The target was a fructan hydrolase from Bacteroides, possibly a single domain of it: MAWLATDKIGRETISPGRPEFDGSEWYYEEETSIEGEYGNIGYSIDLPDGTIEKILGRKLTYEESPVEIK

The starting antibody Fv, numbered sequentially along its heavy (H:) and light (L:) chains, with target residues left unprefixed: VH: QVQLVQSGAEVKKPGSSVKVSCKASGYTSNFPLSNWVRQAPGQGLEWMGWIFMFIGIPYYNPKFKGRVTITADKSTSTAYMELSSLRSEDTAVYYCARDGGYGALYYWGQGTTVTVSS VL: DIVMTQSPDSLAVSLGERATINCRSSQSLLYSKGKNRLEWYQQKPGQPPKLLIYKASTRFSGVPDRFSGSGSGTDFTLTISSLQAEDVAVYYCFHIYGAQYTFGGGTKVEIK

Modelled complex:
């Protein structure tokens, strides 16, 4: 389960949870314990340009809500 | 307990290819990001690329573009790095590393020595 | 591409004294909500690197209090407040801003 979003400057991101918009960027950060809870990234990962279009078959603008994929 | 176990050392001739594997055990993330990092003798660390195993999307350091291929088998929690057109300067220890949170590379494999010599 | 520059290349410090390592990025590593995508790693001979600091200033679990990270944007510092013999290692900064990640060149810390 992951969420796709596009920032105002066109940066494409993927996150393990639904990001929030701060006016320019889609932000995701979740407090996580590294010691006992493994593999939770806790923030969004930046994707190469054009990745979202390859996944969804269309572009995603910063004004659109994040898209969940499975 | 998380362990990353890499395939064994390799000796290669210039112009050939090498494929290094990295199998994780005990790693339970639903959002796995696997990295490859190399280190030539006496030199610093050099990031080669990552693969986001959830959707199979890799990203490569442009320095290696065209020569490195990173792939994954999610069902076995194994990542692979293949480096082609080997040169003597590719002699290095190759590490896999996985995110332990916030993109922090907490989990490291033991390293795989690749020696390229004629 | 973001260039990471560490200084100094090597550093000799007496036991119990302060060691200061600098890392500069060619562009800001600050993400939204004031978070810096900058990490510090320690590497001893023959071993993989070990995580010390993430988000510029957050110590990883089990890392001694003498290690601290500071700075924001483009200028970052790793400080070892009282150098111990076991701290002899090479230290690397590493950024995870954007899709392309980069290590700094490393700083070798030795006992004077």
């Amino acid at each position: 389960m992951a969420w796709l979003a596009t920032d105002k400057i066109g940066r494409e991101t993927i996150s393990p949870g639904r990001p929030e918009f701060d006016g320019s960027e889609w932000y995701y950060e979740e407090e996580t314990s590294i010691e006992g809870e493994y593999g939770n990234i806790g923030y969004s990962i930046d994707l190469p340009d054009g990745t979202i279009e390859k996944i969804l078959g269309r572009k995603l603008t910063y004004e659109e809500s994040p898209v969940e994929i499975k | 307990q998380v362990q990353l176990v890499q395939s064994g050392a390799e000796v290669k001739k210039p112009g050939s290819s090498v494929k290094v594997s990295c199998k994780a055990s005990g790693y339970t993330s639903n959002f796995p990001l696997s990295n490859w990092v190399r280190q030539a003798p006496g030199q610093g660390l050099e990031w080669m690329g990552w693969i986001f195993m959830f959707i199979g999307i890799p990203y490569y350091n442009p320095k290696f573009k065209g020569r490195v291929t990173i792939t994954a088998d999610k069902s076995t929690s194994t990542a692979y790095m293949e480096l082609s057109s080997l040169r003597s300067e590719d002699t290095a220890v190759y590490y896999c590393a996985r995110d332990g949170g916030y993109g922090a590379l907490y989990y490291w494999g033991q390293g795989t020595t690749v020696t390229v010599s004629s | 591409d973001i260039v990471m520059t560490q200084s100094p290349d090597s550093l000799a410090v007496s036991l119990g004294e302060r060691a200061t390592i600098n890392c500069r990025s060619s562009q800001s590593l600050l993400y939204s909500k004031g978070k810096n995508r900058l990490e510090w790693y320690q590497q001893k001979p023959g071993q993989p690197p070990k995580l010390l600091i993430y988000k510029a200033s957050t110590r990883f679990s089990g890392v001694p209090d003498r290690f601290s990270g500071s700075g924001s944007g483009t200028d970052f510092t790793l400080t070892i407040s009282s150098l111990q013999a076991e701290d002899v290692a090479v230290y690397y900064c590493f950024h995870i801003y954007g899709a392309q990640y980069t290590f700094g060149g490393g700083t070798k810390v030795e006992i004077k």

All structures and outcomes here come from computation, and none was measured.

The first design was H:G101A + L:S32G + L:Y97F + L:Y101P. L:Ser32 had hydrogen-bonded to Glu25, while H:Gly101, L:Tyr97 and L:Tyr101 only grazed the target. Predicted affinity decreased relative to the start, which remained the running best. The pose shifted, and H:Phe54 left Met1 and Ala2. Glycine has no hydroxyl to offer Glu25, so that lost bond may have contributed.

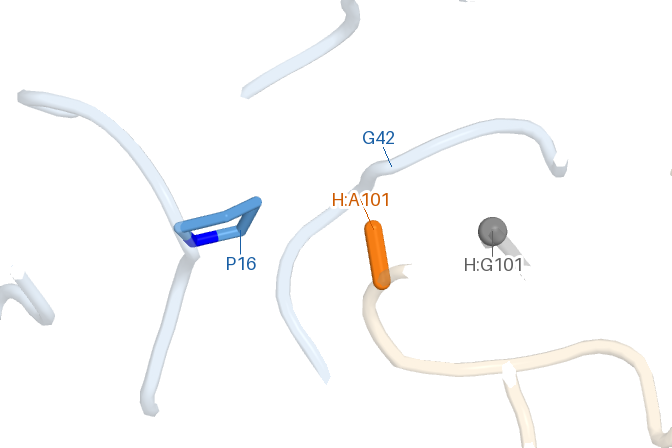
H:G101A near Pro16 and Gly42, with the old binder laid onto the new pose, the old side chain in gray, the new in orange and target residues in blue. These views use one predicted model apiece and draw its polar contacts as dashes; the text counts only contacts that most of the models share.

Next came H:F54Y + H:Y102N + L:K35N + L:R37Y. H:Phe54 had rested on Met1, Ala2 and Lys70, and L:Lys35 on Glu29. H:Tyr102 and L:Arg37 both lay against Tyr43 and hydrogen-bonded to the target backbone. This design was predicted to bind more weakly. In a shifted pose, H:Tyr54 found no stable partner, H:Asn102 no longer reached Glu30 or Thr32, and L:Tyr37 lacked arginine's bond to Ser44. Any of these losses could have mattered.

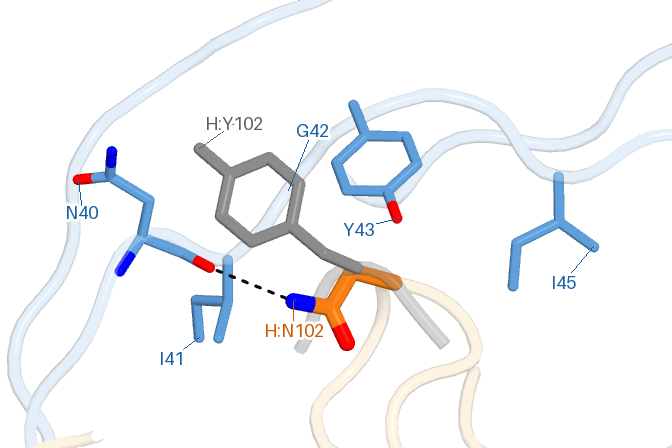
H:Y102N beside Ile41, Gly42 and Tyr43, with the old binder laid onto the new pose.

In H:I55Y + H:Y107H + L:S32Y + L:Y97K, the serine bonded to Glu25 was replaced along with three residues in only glancing contact. The combination was predicted to be deleterious. H:Tyr55 settled against Ile55 and Ile69, and L:Tyr32 against Asp22 and Tyr27, but the binder moved and H:Phe54 again left Met1 and Ala2. The added aromatic contact apparently did not repay what was lost.

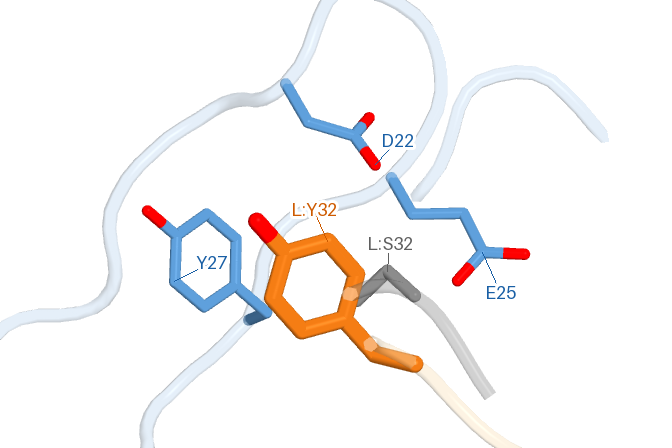
L:S32Y with Asp22, Glu25 and Tyr27.

H:F31Q + H:Y102F + L:Y97L + L:G98R changed two well-connected aromatics: H:Phe31, nestled among Ile14, Pro16, Ile41 and Ile45, and H:Tyr102. L:Tyr97 had brushed Asp46, and the backbone of L:Gly98 had bonded to it. Predicted affinity fell. H:Gln31 made no lasting contact, and H:Phe102 took over part of the vacated patch, giving up tyrosine's hydrogen bonds. L:Arg98 kept the backbone bond but sat near the like-charged Arg11. The rearrangement suggests that this nonpolar patch prefers a ring to an amide.

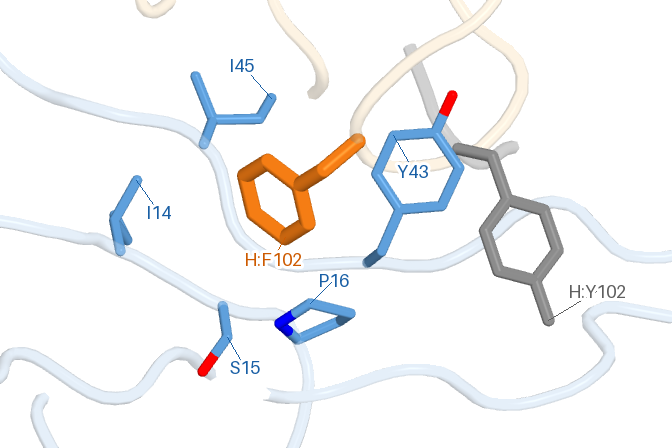
H:Y102F with Ile14, Pro16, Tyr43 and Ile45, the old binder laid onto the new pose.

The next design was H:Y27N + H:S29N + H:Y59R + H:G101L. H:Ser29 had bonded to the Gly39 backbone and H:Tyr59 had leaned on Pro48. H:Gly101 skimmed Ile34, Asn40 and Ile41, and H:Tyr27 had no regular partner. Predicted affinity dropped sharply. The complex could not be modelled with confidence, so no contacts explain the drop, though leucine may have been too bulky for the glycine's place.

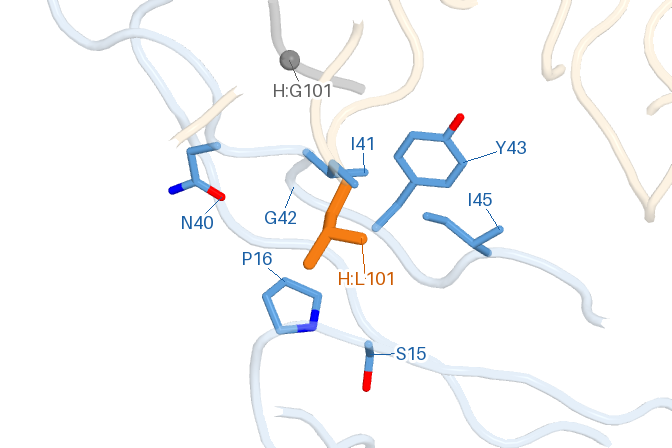
H:G101L laid onto the earlier design's pose, near Asn40, Ile41, Gly42 and Tyr43.

L:R37W + L:K55Y replaced the arginine that held Tyr43 and the Ser44 backbone, and a lysine just within reach of Glu29. The pair was predicted to be strongly deleterious. L:Trp37 only brushed Ser44, L:Tyr55 took up the contact with Tyr43, and the pose shifted. Removing two positive charges beside an acidic stretch of the target, along with the Ser44 bond, was a plausible cause.

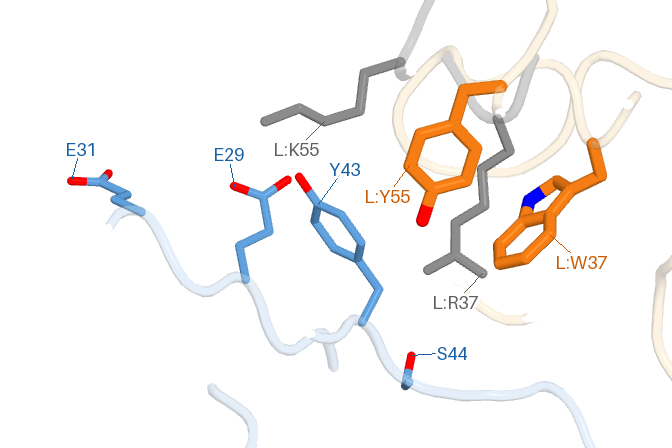
L:R37W + L:K55Y with Glu29, Glu31, Tyr43 and Ser44.

H:F52Y + L:Y31F + L:Y54W + L:Y101F exchanged aromatics for other aromatics. H:Phe52 had touched Ile14 and Ile45, L:Tyr31 had hydrogen-bonded to Asp46, L:Tyr54 had met Ile34, and L:Tyr101 had grazed Ile45. Weaker binding was predicted. H:Tyr52 kept its partners, but H:Phe31 lost Ile14, Ser15 and Ile45. L:Phe31, lacking a hydroxyl, left Asp46 for Glu25 and Tyr27, and the other two rings lost touch. Even these conservative swaps seem to have disturbed both packing and polar bonding.

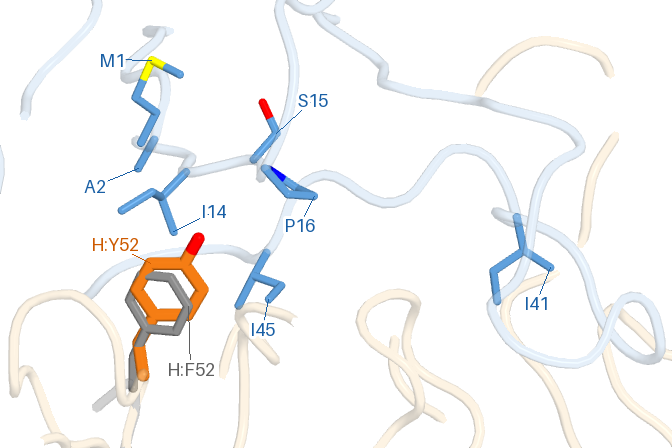
H:F52Y with Ile14, Pro16, Ile41 and Ile45.

H:S29T + H:F52Q + H:F54I + L:K35R altered the serine bonded to Gly39, the phenylalanines on Ile14 and Ala2, and the lysine beside Glu29. It was predicted to be neutral, and the running best stood. The pose shifted and the three heavy-chain positions largely let go, while L:Arg35 formed a salt bridge with Glu25 and lay against Tyr27. L:Ser32 also bonded to Asp22. These gains may have offset the lost packing.

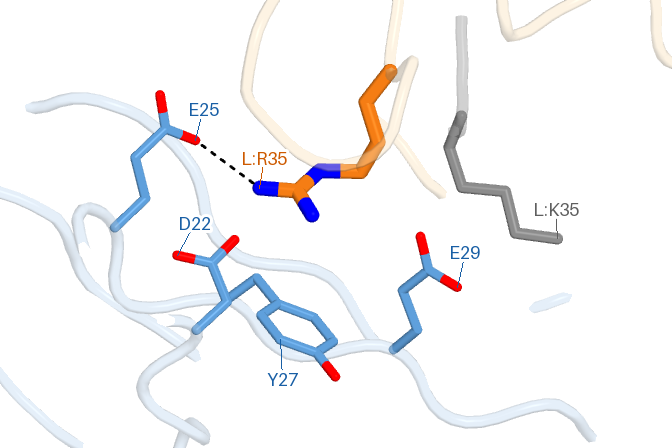
L:K35R with Asp22, Glu25, Tyr27 and Glu29.

In L:F60A + L:A99V, the phenylalanine had rested on Ile34, and the alanine had scarcely reached Asp46 and Leu47. Predicted affinity increased, and this design became the running best. L:Ala60 made no steady contact, but L:Val99 fitted against Asp46, Leu47 and Pro48. Its branched, nonpolar side chain probably filled space that alanine left open, although neither edit was tested alone.

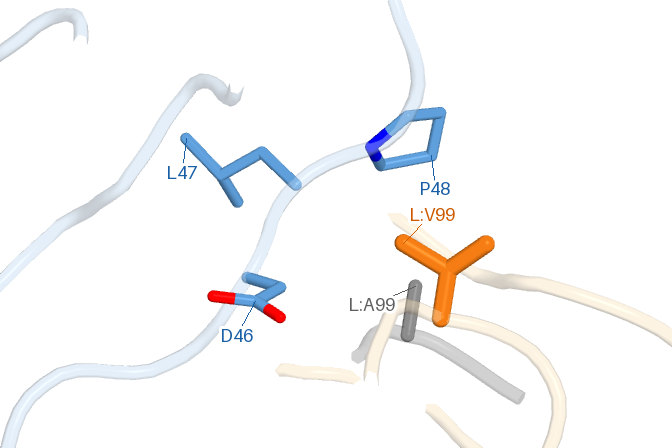
L:A99V against Asp46, Leu47 and Pro48.

On that background, H:T28N + H:F52W changed a threonine at the fringe of Glu37 to Gly39 and the phenylalanine on Ile14 and Ile45. The design was predicted to bind more weakly. H:Asn28 held no contact, and H:Trp52 kept Ile14 but traded Ile45 for Leu47. The salt bridge from L:Lys55 to Glu29, present in the running best, disappeared. The larger ring may have nudged the interface out of place.

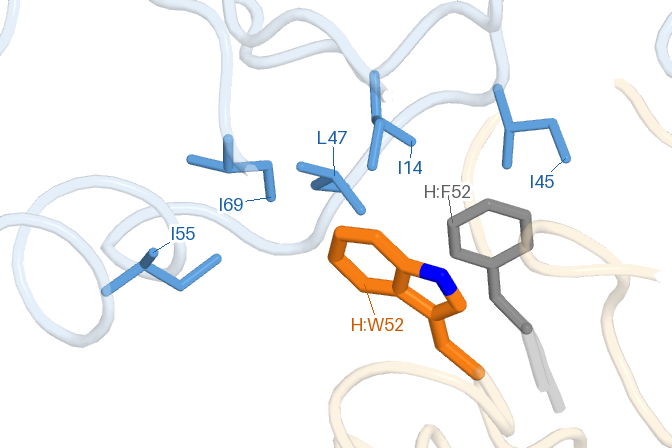
H:F52W among Ile14, Ile45 and Leu47.

H:S29P + H:W50F + H:F54L + H:D99E edited residues that lay against Gly39, Pro48, Ala2 and Ile41, respectively. A large decrease in affinity was predicted. H:Glu99 stayed on Ile41, but H:Phe50 lost Pro48, and H:Pro29 and H:Leu54 made only faint contact. L:Ser32 also lost hydrogen bonds to Asp22 and Glu25. Shrinking two aromatics while stiffening a loop with proline probably loosened the fit.

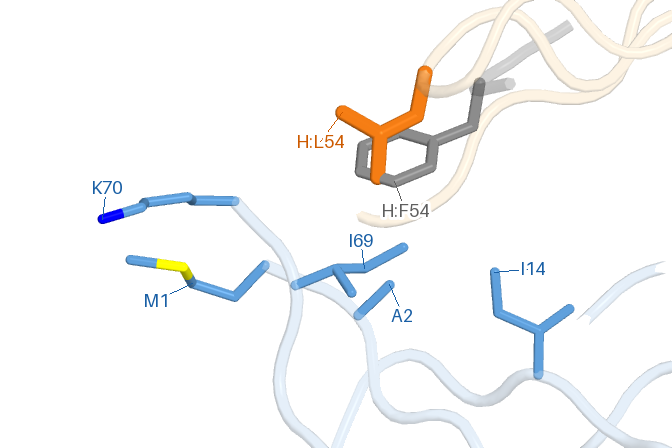
H:F54L near Met1, Ala2, Ile14 and Lys70.

Then came H:D99T + H:Y102N + L:Y31R + L:K35N. H:Asp99 had sat against Ile41, and H:Tyr102 against Glu29, Gly42 and Tyr43, with a bond to the Glu30 backbone. L:Tyr31 had hydrogen-bonded to Asp46, and L:Lys35 had paired with Glu29. This design was predicted to bind more tightly and became the running best.

L:Arg31 formed salt bridges with Glu25 and Asp46 despite the nearby Arg11, and H:Thr99 hydrogen-bonded to Tyr43. Both asparagines made little or no contact, and both had appeared in the weaker second design. That points tentatively to the arginine and to removing an aspartate that faced an acidic target.

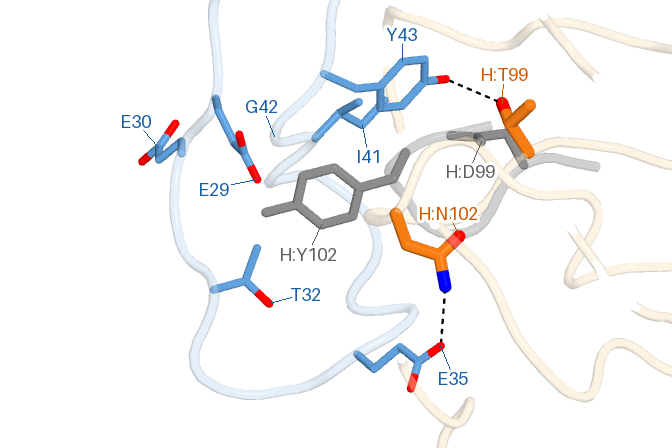
H:Y102N + H:D99T with Glu29, Glu30, Ile41 and Tyr43.

H:I55L + H:I57A + H:Y59L + L:R31K revisited that arginine. Among the others, H:Ile55 had grazed Leu47, Thr51 and Ile55, H:Ile57 had covered Pro48 and Thr51, and H:Tyr59 had touched Pro48. Predicted affinity decreased. L:Lys31 preserved the salt bridges, and the leucines met Ile55 and Pro48. However, H:Ala57 fell out of contact, H:Trp50 lost Pro48 and H:Phe52 lost Ile45. Thinner nonpolar packing seems a likelier cause than the lysine.

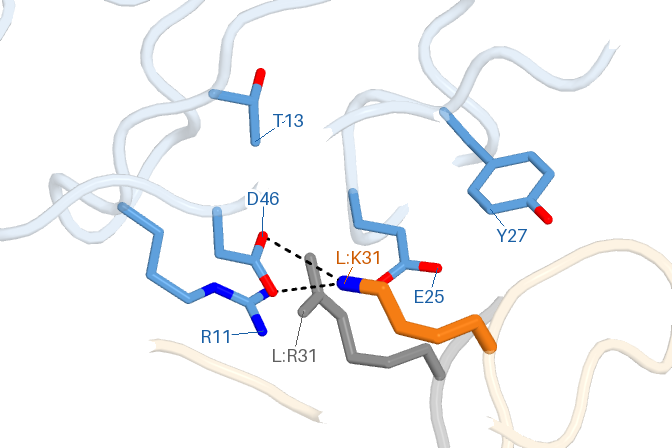
L:R31K with Arg11, Glu25 and Asp46.

In H:N30Y + H:G101A + L:A60G + L:S61K, H:Gly101 had shared a backbone hydrogen bond with Gly42 and L:Ser61 had touched Glu35, while the other two had no steady partners. Predicted affinity was essentially unchanged, and the edits were not kept. H:Tyr30 reached Gly39, H:Ala101 exchanged the Gly42 bond for contact with Glu37, and L:Lys61 only skirted Glu35 and Glu37. Gains and losses may have cancelled.

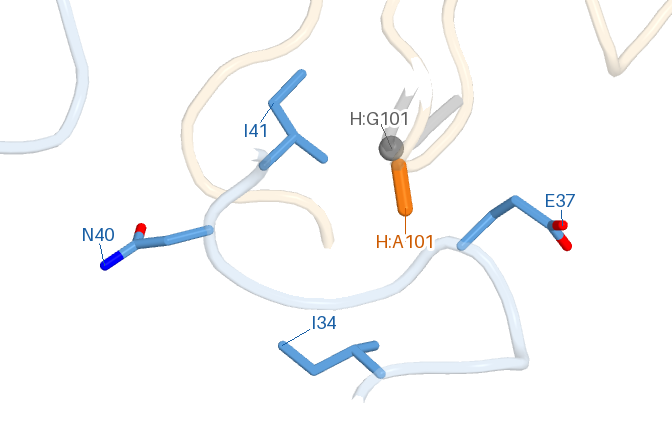
H:G101A with Ile34, Glu37, Asn40 and Ile41.

H:P32V + H:S34Y + H:I57V + L:K33G replaced two residues without steady contacts, the isoleucine on Pro48 and Thr51, and a lysine against Tyr27. The set was predicted to be beneficial and became the running best. H:Val57 retained Pro48, H:Val32 brushed Gly39 to Ile41, and H:Tyr34 and L:Gly33 stayed clear of the target. Meanwhile, the backbone of H:Phe31 gained hydrogen bonds to Asn40 and Ile41. Removing the neighboring proline may have freed the loop to make them, though that edit was not isolated.

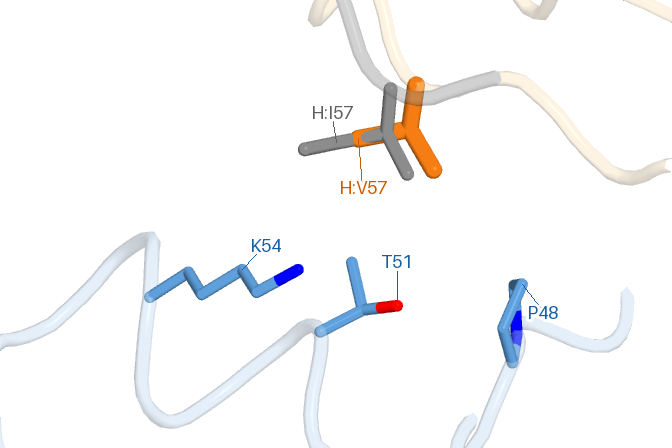
H:I57V with Pro48, Thr51 and Lys54.

That design was the best overall, with a confidently modelled interface and much tighter predicted binding than the start. It carried L:F60A + L:A99V, then H:D99T + H:Y102N + L:Y31R + L:K35N, then H:P32V + H:S34Y + H:I57V + L:K33G.

Its sequence was: VH: QVQLVQSGAEVKKPGSSVKVSCKASGYTSNFVLYNWVRQAPGQGLEWMGWIFMFIGVPYYNPKFKGRVTITADKSTSTAYMELSSLRSEDTAVYYCARTGGNGALYYWGQGTTVTVSS VL: DIVMTQSPDSLAVSLGERATINCRSSQSLLRSGGNNRLEWYQQKPGQPPKLLIYKASTRASGVPDRFSGSGSGTDFTLTISSLQAEDVAVYYCFHIYGVQYTFGGGTKVEIK

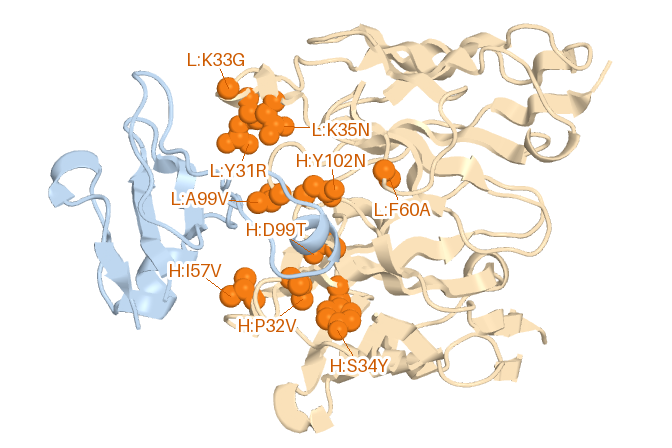
The final complex, with the target in pale blue, the binder in pale orange and side chains that differ from the start as orange spheres.

The predictions favored nonpolar cover for two parts of this target. H:Phe31, supported by H:Phe52 and H:Phe54, occupied the patch around Ile14, Pro16, Ile41 and Ile45, although the two supporting rings were replaced in one neutral design. H:Trp50, H:Val57, H:Tyr59 and L:Val99 surrounded Pro48. Between Gly36 and Gly42, the target offered backbone hydrogen bonds, taken up by H:Gly101 and H:Phe31.

The acidic face favored positive charges and hydrogen-bond donors: L:Arg31 for Glu25 and Asp46, L:Ser32 for Asp22 and Glu25, and L:Lys55 for Glu29, with L:Arg37 alongside Tyr43. Since edits always came in groups, the cautions are tentative, but the predictions argued against aromatics in place of L:Ser32, L:Arg37 or L:Lys55, a polar residue at H:31, a bulky one at H:101, and thinning the cover over Pro48.